Client: My target is NADH dehydrogenase subunit E from Rhodobacterales, possibly just one domain of it: MRTSLFIAAALAASLGQTAQAAGLKDEAEIRDGLLVVGMAYEISEKCGSIDARKLRGITTLLNLKSRARDLGYSSEEIDTYVDDKAEKKRLEGIARAQLVQLGVVPGEEETYCAVGRDQIAKGTGVGRLLR

The starting binder is a nanobody: QVQLQESGGGVVGPGGSLRLACAFSGRTSSILLMAWFRQTPGEERDFVAAISWSGGITSYGDFVEGRFTITRDNAKNTVNLQMNFLKPEDTADYYCAARVDPKSAKGFDYWGQGTQVTVSS

The two are predicted to dock like this:
């Protein structure tokens, strides 16, 4: 039914780890980047006249993974987070609420298209992932 | 032309409840989505809740955490926000908004003038 918000990219990383109390789900930079990808994906799925820029999406996800390693998370911790279905569902819900905040109406394709065109025109993070 | 007027704001203690109403009138057959937003001085407007006109699909801001419920009352031409377990951080001006033009870049086309909610100990 729905395609995953996450595109798994296997990047080898070796980091000296101490346990981090906050975890990846609490890293705002990672969360916000994933939300941008998720919002772009939803727009491309619901608006037939807008396409996702898949290479930019993959690059964005790889950069977020690199940032997670820079923050001290191991490749295993990152892979576990990427594969977490409950977290994926949570982020999808947040992304949809942000689209509604922008004026998207569920079930109304033209509203996705209008929001998408505006994001493209403004050059936002979401807009740069669309065409 | 859609007109929106909020009511039901007031002062309540922590843990209390309030019910906001947004009366809508005018060319209401064109409404696609109704929403509540809130704003505190010096901060950006926060999304609280929305309800789609077709299908009654609801959406909530993350901070709501199940405490608020948006409903539509067609008999009274209102959209209501039931607010339970209120916290001091819910203190804000609450605004009703409507999306009418699916092609508009503006998002929400019409806004009410707001109603103040104050949660104090």
């Amino acid at each position: 039914m729905r395609t995953s918000l996450f595109i798994a990219a296997a990047l080898a990383a070796s980091l000296g780890q101490t346990a981090q109390a906050a975890g990846l789900k609490d890293e705002a930079e990672i969360r916000d980047g994933l939300l941008v990808v998720g919002m772009a994906y939803e727009i491309s799925e619901k608006c037939g006249s807008i396409d996702a820029r898949k290479l930019r999406g993959i690059t964005t996800l790889l950069n977020l993974k690199s940032r997670a390693r820079d923050l001290g998370y191991s490749s295993e911790e990152i892979d576990t987070y990427v594969d977490d279905k409950a977290e994926k569902k949570r982020l999808e819900g947040i992304a949809r609420a942000q689209l509604v905040q922008l004026g998207v109406v569920p079930g109304e394709e033209e509203t996705y298209c209008a929001v998408g065109r505006d994001q493209i025109a403004k050059g936002t993070g979401v807009g740069r992932l669309l065409r | 032309q859609v007109q929106l007027q909020e009511s039901g704001g007031g002062v309540v203690g922590p843990g209390g409840s309030l019910r906001l109403a947004c009366a809508f009138s005018g060319r209401t057959s064109s409404i696609l989505l109704m929403a509540w937003f809130r704003q505190t001085p010096g901060e950006e407007r926060d999304f609280v809740a929305a309800i789609s006109w077709s299908g009654g699909i609801t959406s909530y801001g993350d901070f709501v955490e199940g405490r608020f419920t948006i409903t539509r009352d067609n008999a009274k031409n209102t959209v209501n926000l039931q607010m339970n377990f209120l916290k001091p951080e819910d203190t804000a001006d609450y605004y009703c908004a409507a999306r009418v033009d699916p092609k508009s870049a503006k998002g929400f086309d019409y806004w009410g003038q707001g109603t103040q909610v104050t949660v104090s100990s």

Where does it sit?

Consultant: On two helical stretches of the target and the loop between them, from Ile94 to Asp118. The binder's framework covers the first stretch, while its CDR loops mostly meet the target's loop and the second stretch. Numbering is sequential along each chain, not by an antibody scheme. All structures and binding outcomes here are computer predictions, not measurements.

Client: What does phenylalanine in place of Leu32 do?

Consultant: Leu32, in CDR1, rests against target Val105. The calculation strongly disfavors this replacement. No reliable binding pose emerges; the ring may be too bulky there.

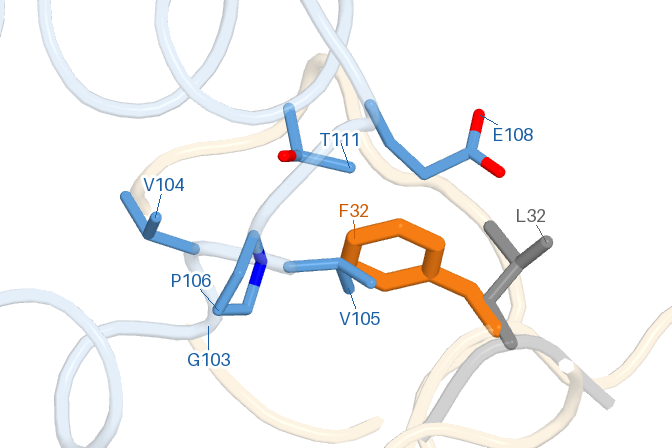
Phenylalanine (orange) in place of Leu32 (gray), overlaid on the earlier pose, with target Gly103 to Pro106 in blue. Each close-up shows one of several predicted models, with close polar atoms joined by dashes; some don't hold up in repeat predictions, and the text doesn't count them.

Client: And leucine in place of Arg99?

Consultant: This CDR3 arginine touches target Gly103 and Val105 and hydrogen-bonds to the Gly103 backbone. The modelled interaction gets much weaker. The binder has no dependable placement, perhaps because leucine offers exposed backbone no polar partner.

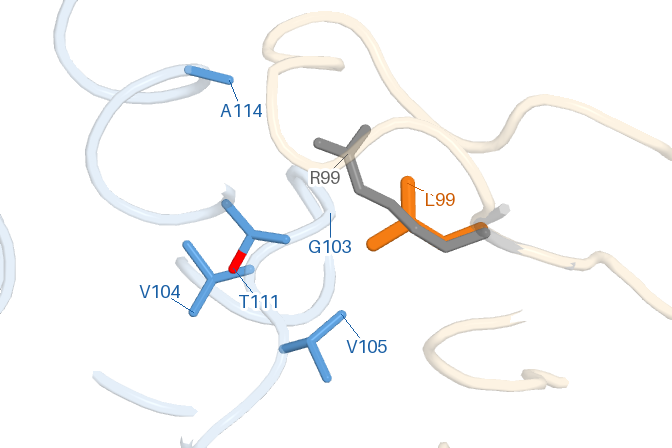
Leucine in place of Arg99, overlaid on the earlier pose near target Gly103 and Val105.

Client: What about alanine in place of Leu33, with valine in place of Met34?

Consultant: Both lie in CDR1, where Leu33 meets target Val105 and Met34 has no lasting contact. The pair is heavily disfavored by the calculation and yields no trustworthy pose. Position 34 usually faces a nanobody's core, so the loop's support may suffer, but either replacement could be responsible.

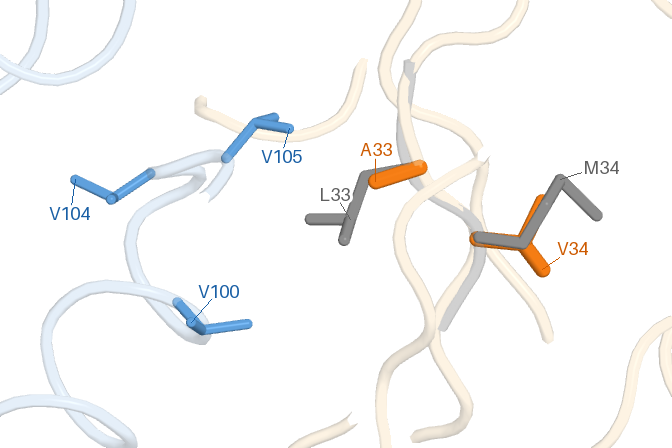
Alanine in place of Leu33 and valine in place of Met34, overlaid on the earlier pose near target Val100 and Val105.

Client: Tyrosine in place of Leu32, with leucine in place of Ser59?

Consultant: Leu32 leans on target Val105, and Ser59, in CDR2, on target Val100. The modelled interaction weakens. The binder docks differently, with Leu59 against target Ile58, Leu61 and Leu62 and Tyr32 lacking a steady partner. The added leucine may suit that other hydrophobic patch.

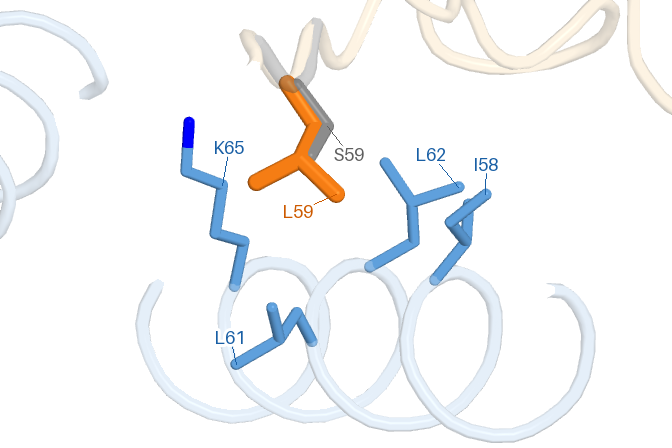
Leucine in place of Ser59, with the old binder overlaid on the new pose near target Ile58, Leu61 and Leu62.

Client: How about lysine in place of Pro102 and leucine in place of Ser104?

Consultant: In CDR3, Pro102 contacts target Glu110, and Ser104 grazes target Ala114. This variant is strongly disfavored by the calculation. Without a reliable pose, contacts cannot explain why.

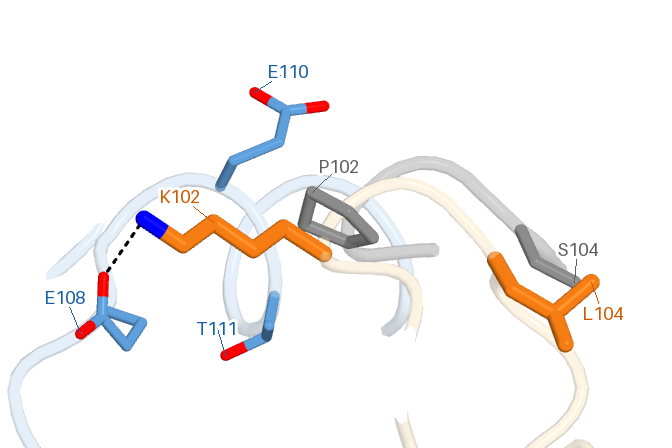
Lysine in place of Pro102 and leucine in place of Ser104, with target Glu108, Glu110 and Thr111.

Client: And alanine in place of Leu33, lysine in place of Pro102 and tyrosine in place of Phe108?

Consultant: The old residues touch target Val105, Glu110 and, for CDR3's Phe108, Gly103. The modelled interaction gets much stronger, so this variant becomes the template, the design that receives further replacements. Those contacts persist, while Lys102 adds a salt bridge to target Glu108 and Tyr108 a hydrogen bond to the target's Val100 backbone. These polar links plausibly anchor CDR3, though this variant isolates neither.

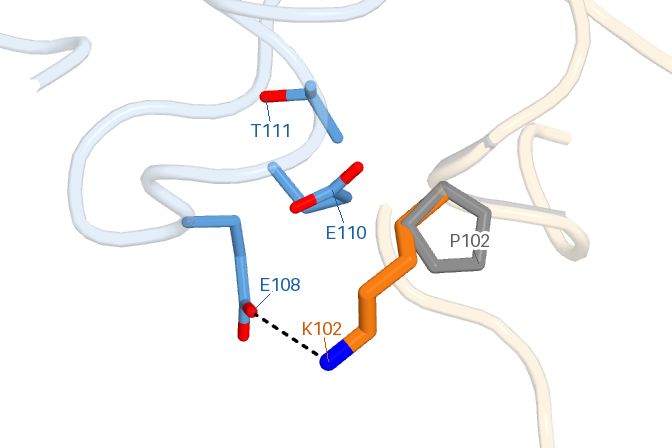
Lysine in place of Pro102, with target Glu108, Glu110 and Thr111.

Client: What of serine in place of Ala50, alanine in place of Lys102 and histidine in place of Tyr108?

Consultant: Ala50, in CDR2, brushes target Val100; the others make the links to target Glu108 and Val100. The calculation heavily disfavors the combination, and no dependable pose appears. A likely reason is that alanine cannot form the salt bridge and histidine has less reach than tyrosine.

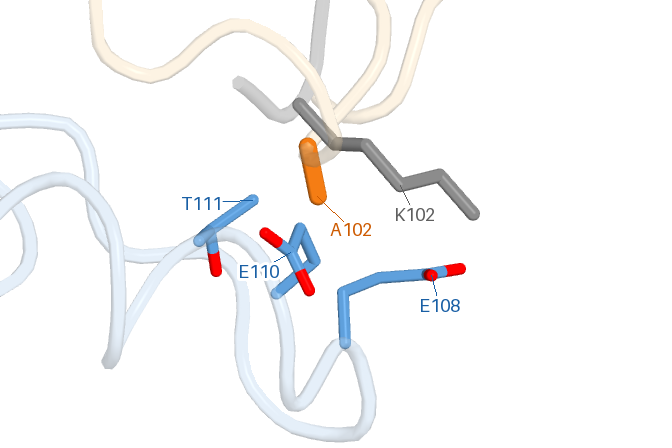
Alanine in place of Lys102, overlaid on the earlier pose near target Glu108 and Glu110.

Client: Glycine in place of Lys106?

Consultant: That CDR3 lysine has no consistent target contact. The replacement is favored by the calculation and joins the template. Gly106 skims target Leu102, Ala114, Val115 and Asp118, and binder Gly107 gains a backbone-to-backbone hydrogen bond with Leu102, although binder Ala105 leaves Asp118. Small, flexible glycine probably lets the loop settle closer.

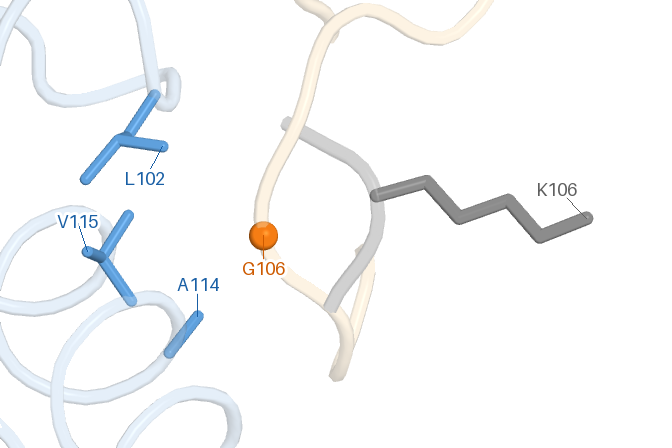
Glycine in place of Lys106, with the old binder overlaid on the new pose near target Leu102, Ala114 and Val115.

Client: What about threonine in place of Arg99, with phenylalanine in place of Tyr108?

Consultant: Both old side chains hydrogen-bond to the target's backbone, at Gly103 and Val100 respectively. The modelled interaction becomes far weaker, leaving the pose uncertain. Threonine is probably too short, and phenylalanine lacks a hydroxyl.

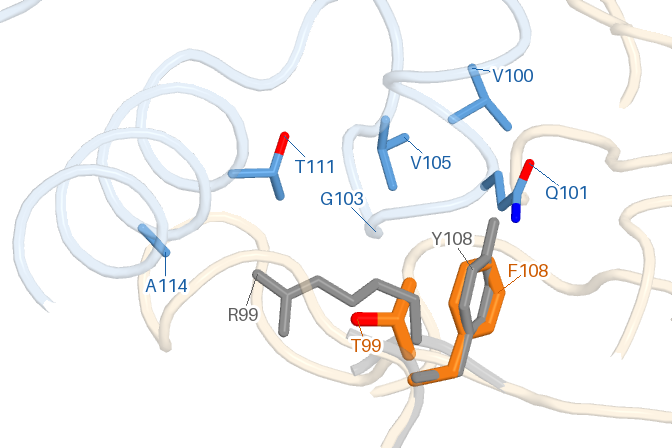
Threonine in place of Arg99 and phenylalanine in place of Tyr108, overlaid on the earlier pose near target Val100 and Gly103.

Client: And phenylalanine in place of Tyr108 alone?

Consultant: Tyr108 lies against target Gly103 while bonding to Val100. The calculation strongly disfavors this too, with no reliable pose. Only the hydroxyl is removed, which suggests that this template depends on its hydrogen bond.

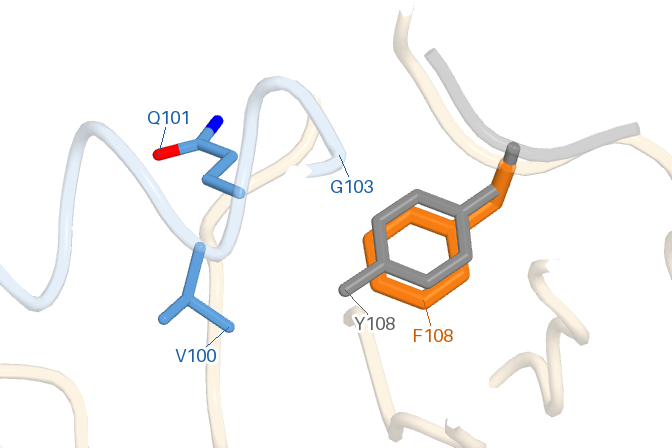
Phenylalanine in place of Tyr108, with target Val100, Gln101 and Gly103.

Client: Asparagine in place of Ala50, with leucine in place of Tyr108?

Consultant: Both old residues meet target Val100, Ala50 faintly and Tyr108 through its hydrogen bond. Here the modelled interaction weakens greatly. Leu108 makes no steady contact, and binder Ser59 leaves Val100. Asn50 does press on Val100, binder Ser52 bonds to the target's Pro106 backbone, and binder Ala105 meets target Val115 and Asp118. These gains apparently cannot make up for the tyrosine.

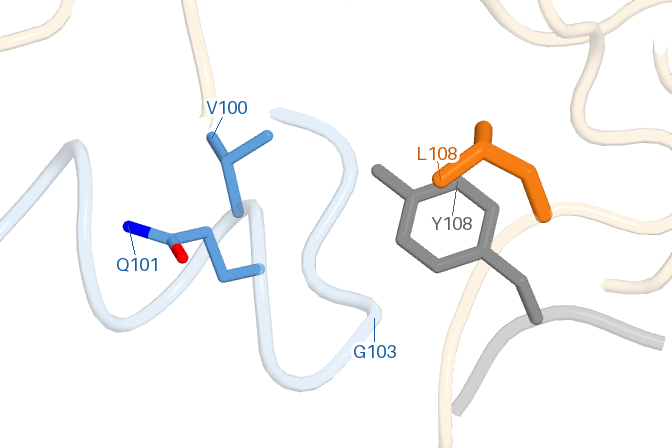
Leucine in place of Tyr108, with target Val100, Gln101 and Gly103.

Client: How about tryptophan in place of Ala50, alanine in place of Ser59 and threonine in place of Gly107?

Consultant: Ala50 and Ser59 border target Val100, and Gly107 bonds to target Leu102. The variant is heavily disfavored by the calculation. The pose shifts, with Trp50 on target Val100, Val105 and Pro106, and Ala59 on target Ala97 and Val100. Binder Gly106 takes over the Leu102 bond as Thr107 disengages, but Tyr108 loses its hydrogen bond, and binder Ala33 and Phe47 lose target Val105 and Val100 respectively. The added bulk may push the binder out of register.

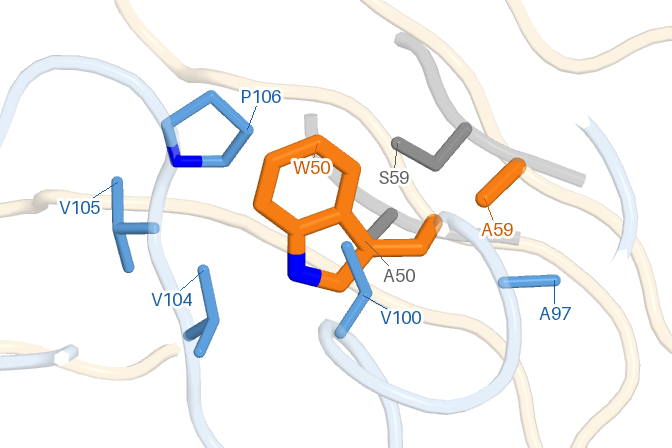
Tryptophan in place of Ala50 and alanine in place of Ser59, with target Ala97, Val100, Val105 and Pro106.

Client: Lysine in place of Arg99, with glycine in place of Ala105?

Consultant: Arg99 bonds to target Gly103 and touches Val105, while Ala105, in CDR3, just reaches target Ala114. The modelled interaction gets stronger, and the template takes both replacements. Lys99 lies against Gly103 and Val105 without the hydrogen bond, so that bond appears dispensable. Gly105 grazes target Leu102, Ala114, Val115 and Asp118, and binder Lys102 gains target Thr111. The loop may fit more snugly, though neither replacement can be credited alone.

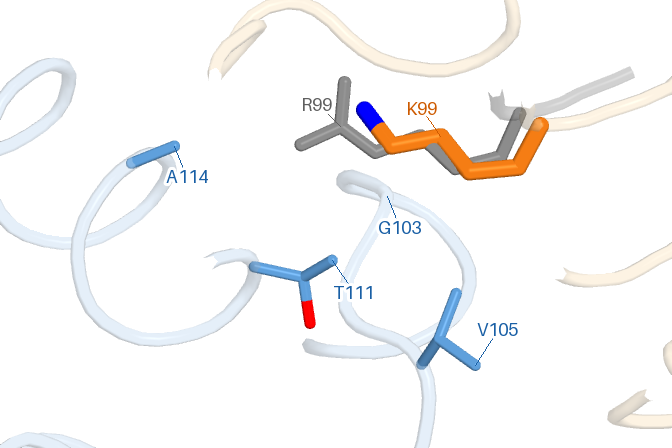
Lysine in place of Arg99, with target Gly103, Val105 and Thr111.

Client: And tryptophan in place of Ala33, tryptophan in place of Ser52 and asparagine in place of Gly107?

Consultant: Ala33 contacts target Val105, CDR2's Ser52 brushes target Val105 and Pro106, and Gly107 bonds to target Leu102. The calculation strongly disfavors the set. No trustworthy pose results, possibly because the larger side chains crowd the target's loop.

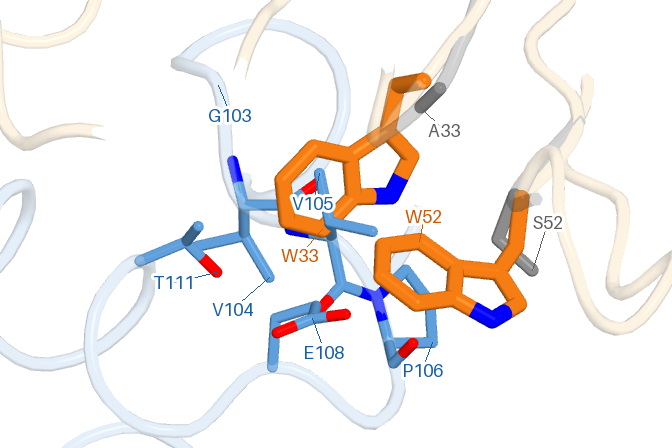
Tryptophan in place of both Ala33 and Ser52, overlaid on the earlier pose near target Val105 and Pro106.

Client: What does isoleucine in place of Ser59 do?

Consultant: Ser59 sits against target Val100. The modelled interaction is essentially unchanged, so the template keeps serine. Ile59 touches target Arg96, Ala97 and Val100, but binder Lys102 loses target Thr111; gain and loss may cancel.

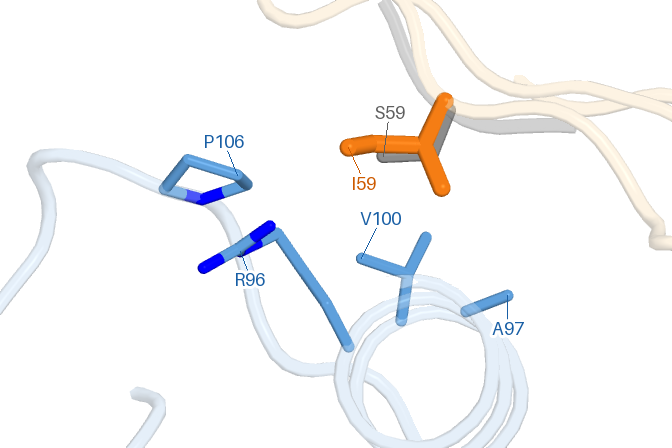
Isoleucine in place of Ser59, with target Arg96, Ala97 and Val100.

Client: Which design comes out best overall?

Consultant: The template carrying Ala33, Lys99, Lys102, Gly105, Gly106 and Tyr108. Its pose is predicted with confidence, and its modelled interaction is far stronger than the starting binder's: QVQLQESGGGVVGPGGSLRLACAFSGRTSSILAMAWFRQTPGEERDFVAAISWSGGITSYGDFVEGRFTITRDNAKNTVNLQMNFLKPEDTADYYCAAKVDKKSGGGYDYWGQGTQVTVSS

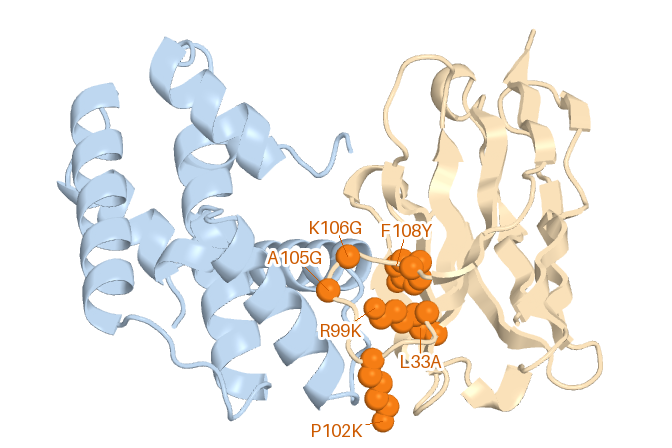
The whole final complex, with the target pale blue, the binder pale orange and side chains that differ from the start as orange spheres.

Client: So what does this target want from a binder?

Consultant: The predictions favor a CDR3 that engages the target's backbone. The clearest preference is tyrosine at binder position 108, bonding to target Val100. They also favor a long, positively charged side chain at 99, lysine at 102 beside target Glu108, and glycines at 105 to 107 near target Leu102, though of these only Gly106 shows a gain on its own.

Around that, binder Leu32 and Ala33 cover target Val105, binder Ile57 meets target Pro106, and serine or isoleucine at 59 meets target Val100. The framework's Phe37, Phe47 and Asp62 lie along the target helix from Ile94 to Gln101.

The predictions argue against losing the Tyr108 hydroxyl, putting leucine or threonine at 99, or placing an aromatic ring at 32. Combinations that enlarge 33, 50, 52 or 107 are also disfavored, even when they add contacts.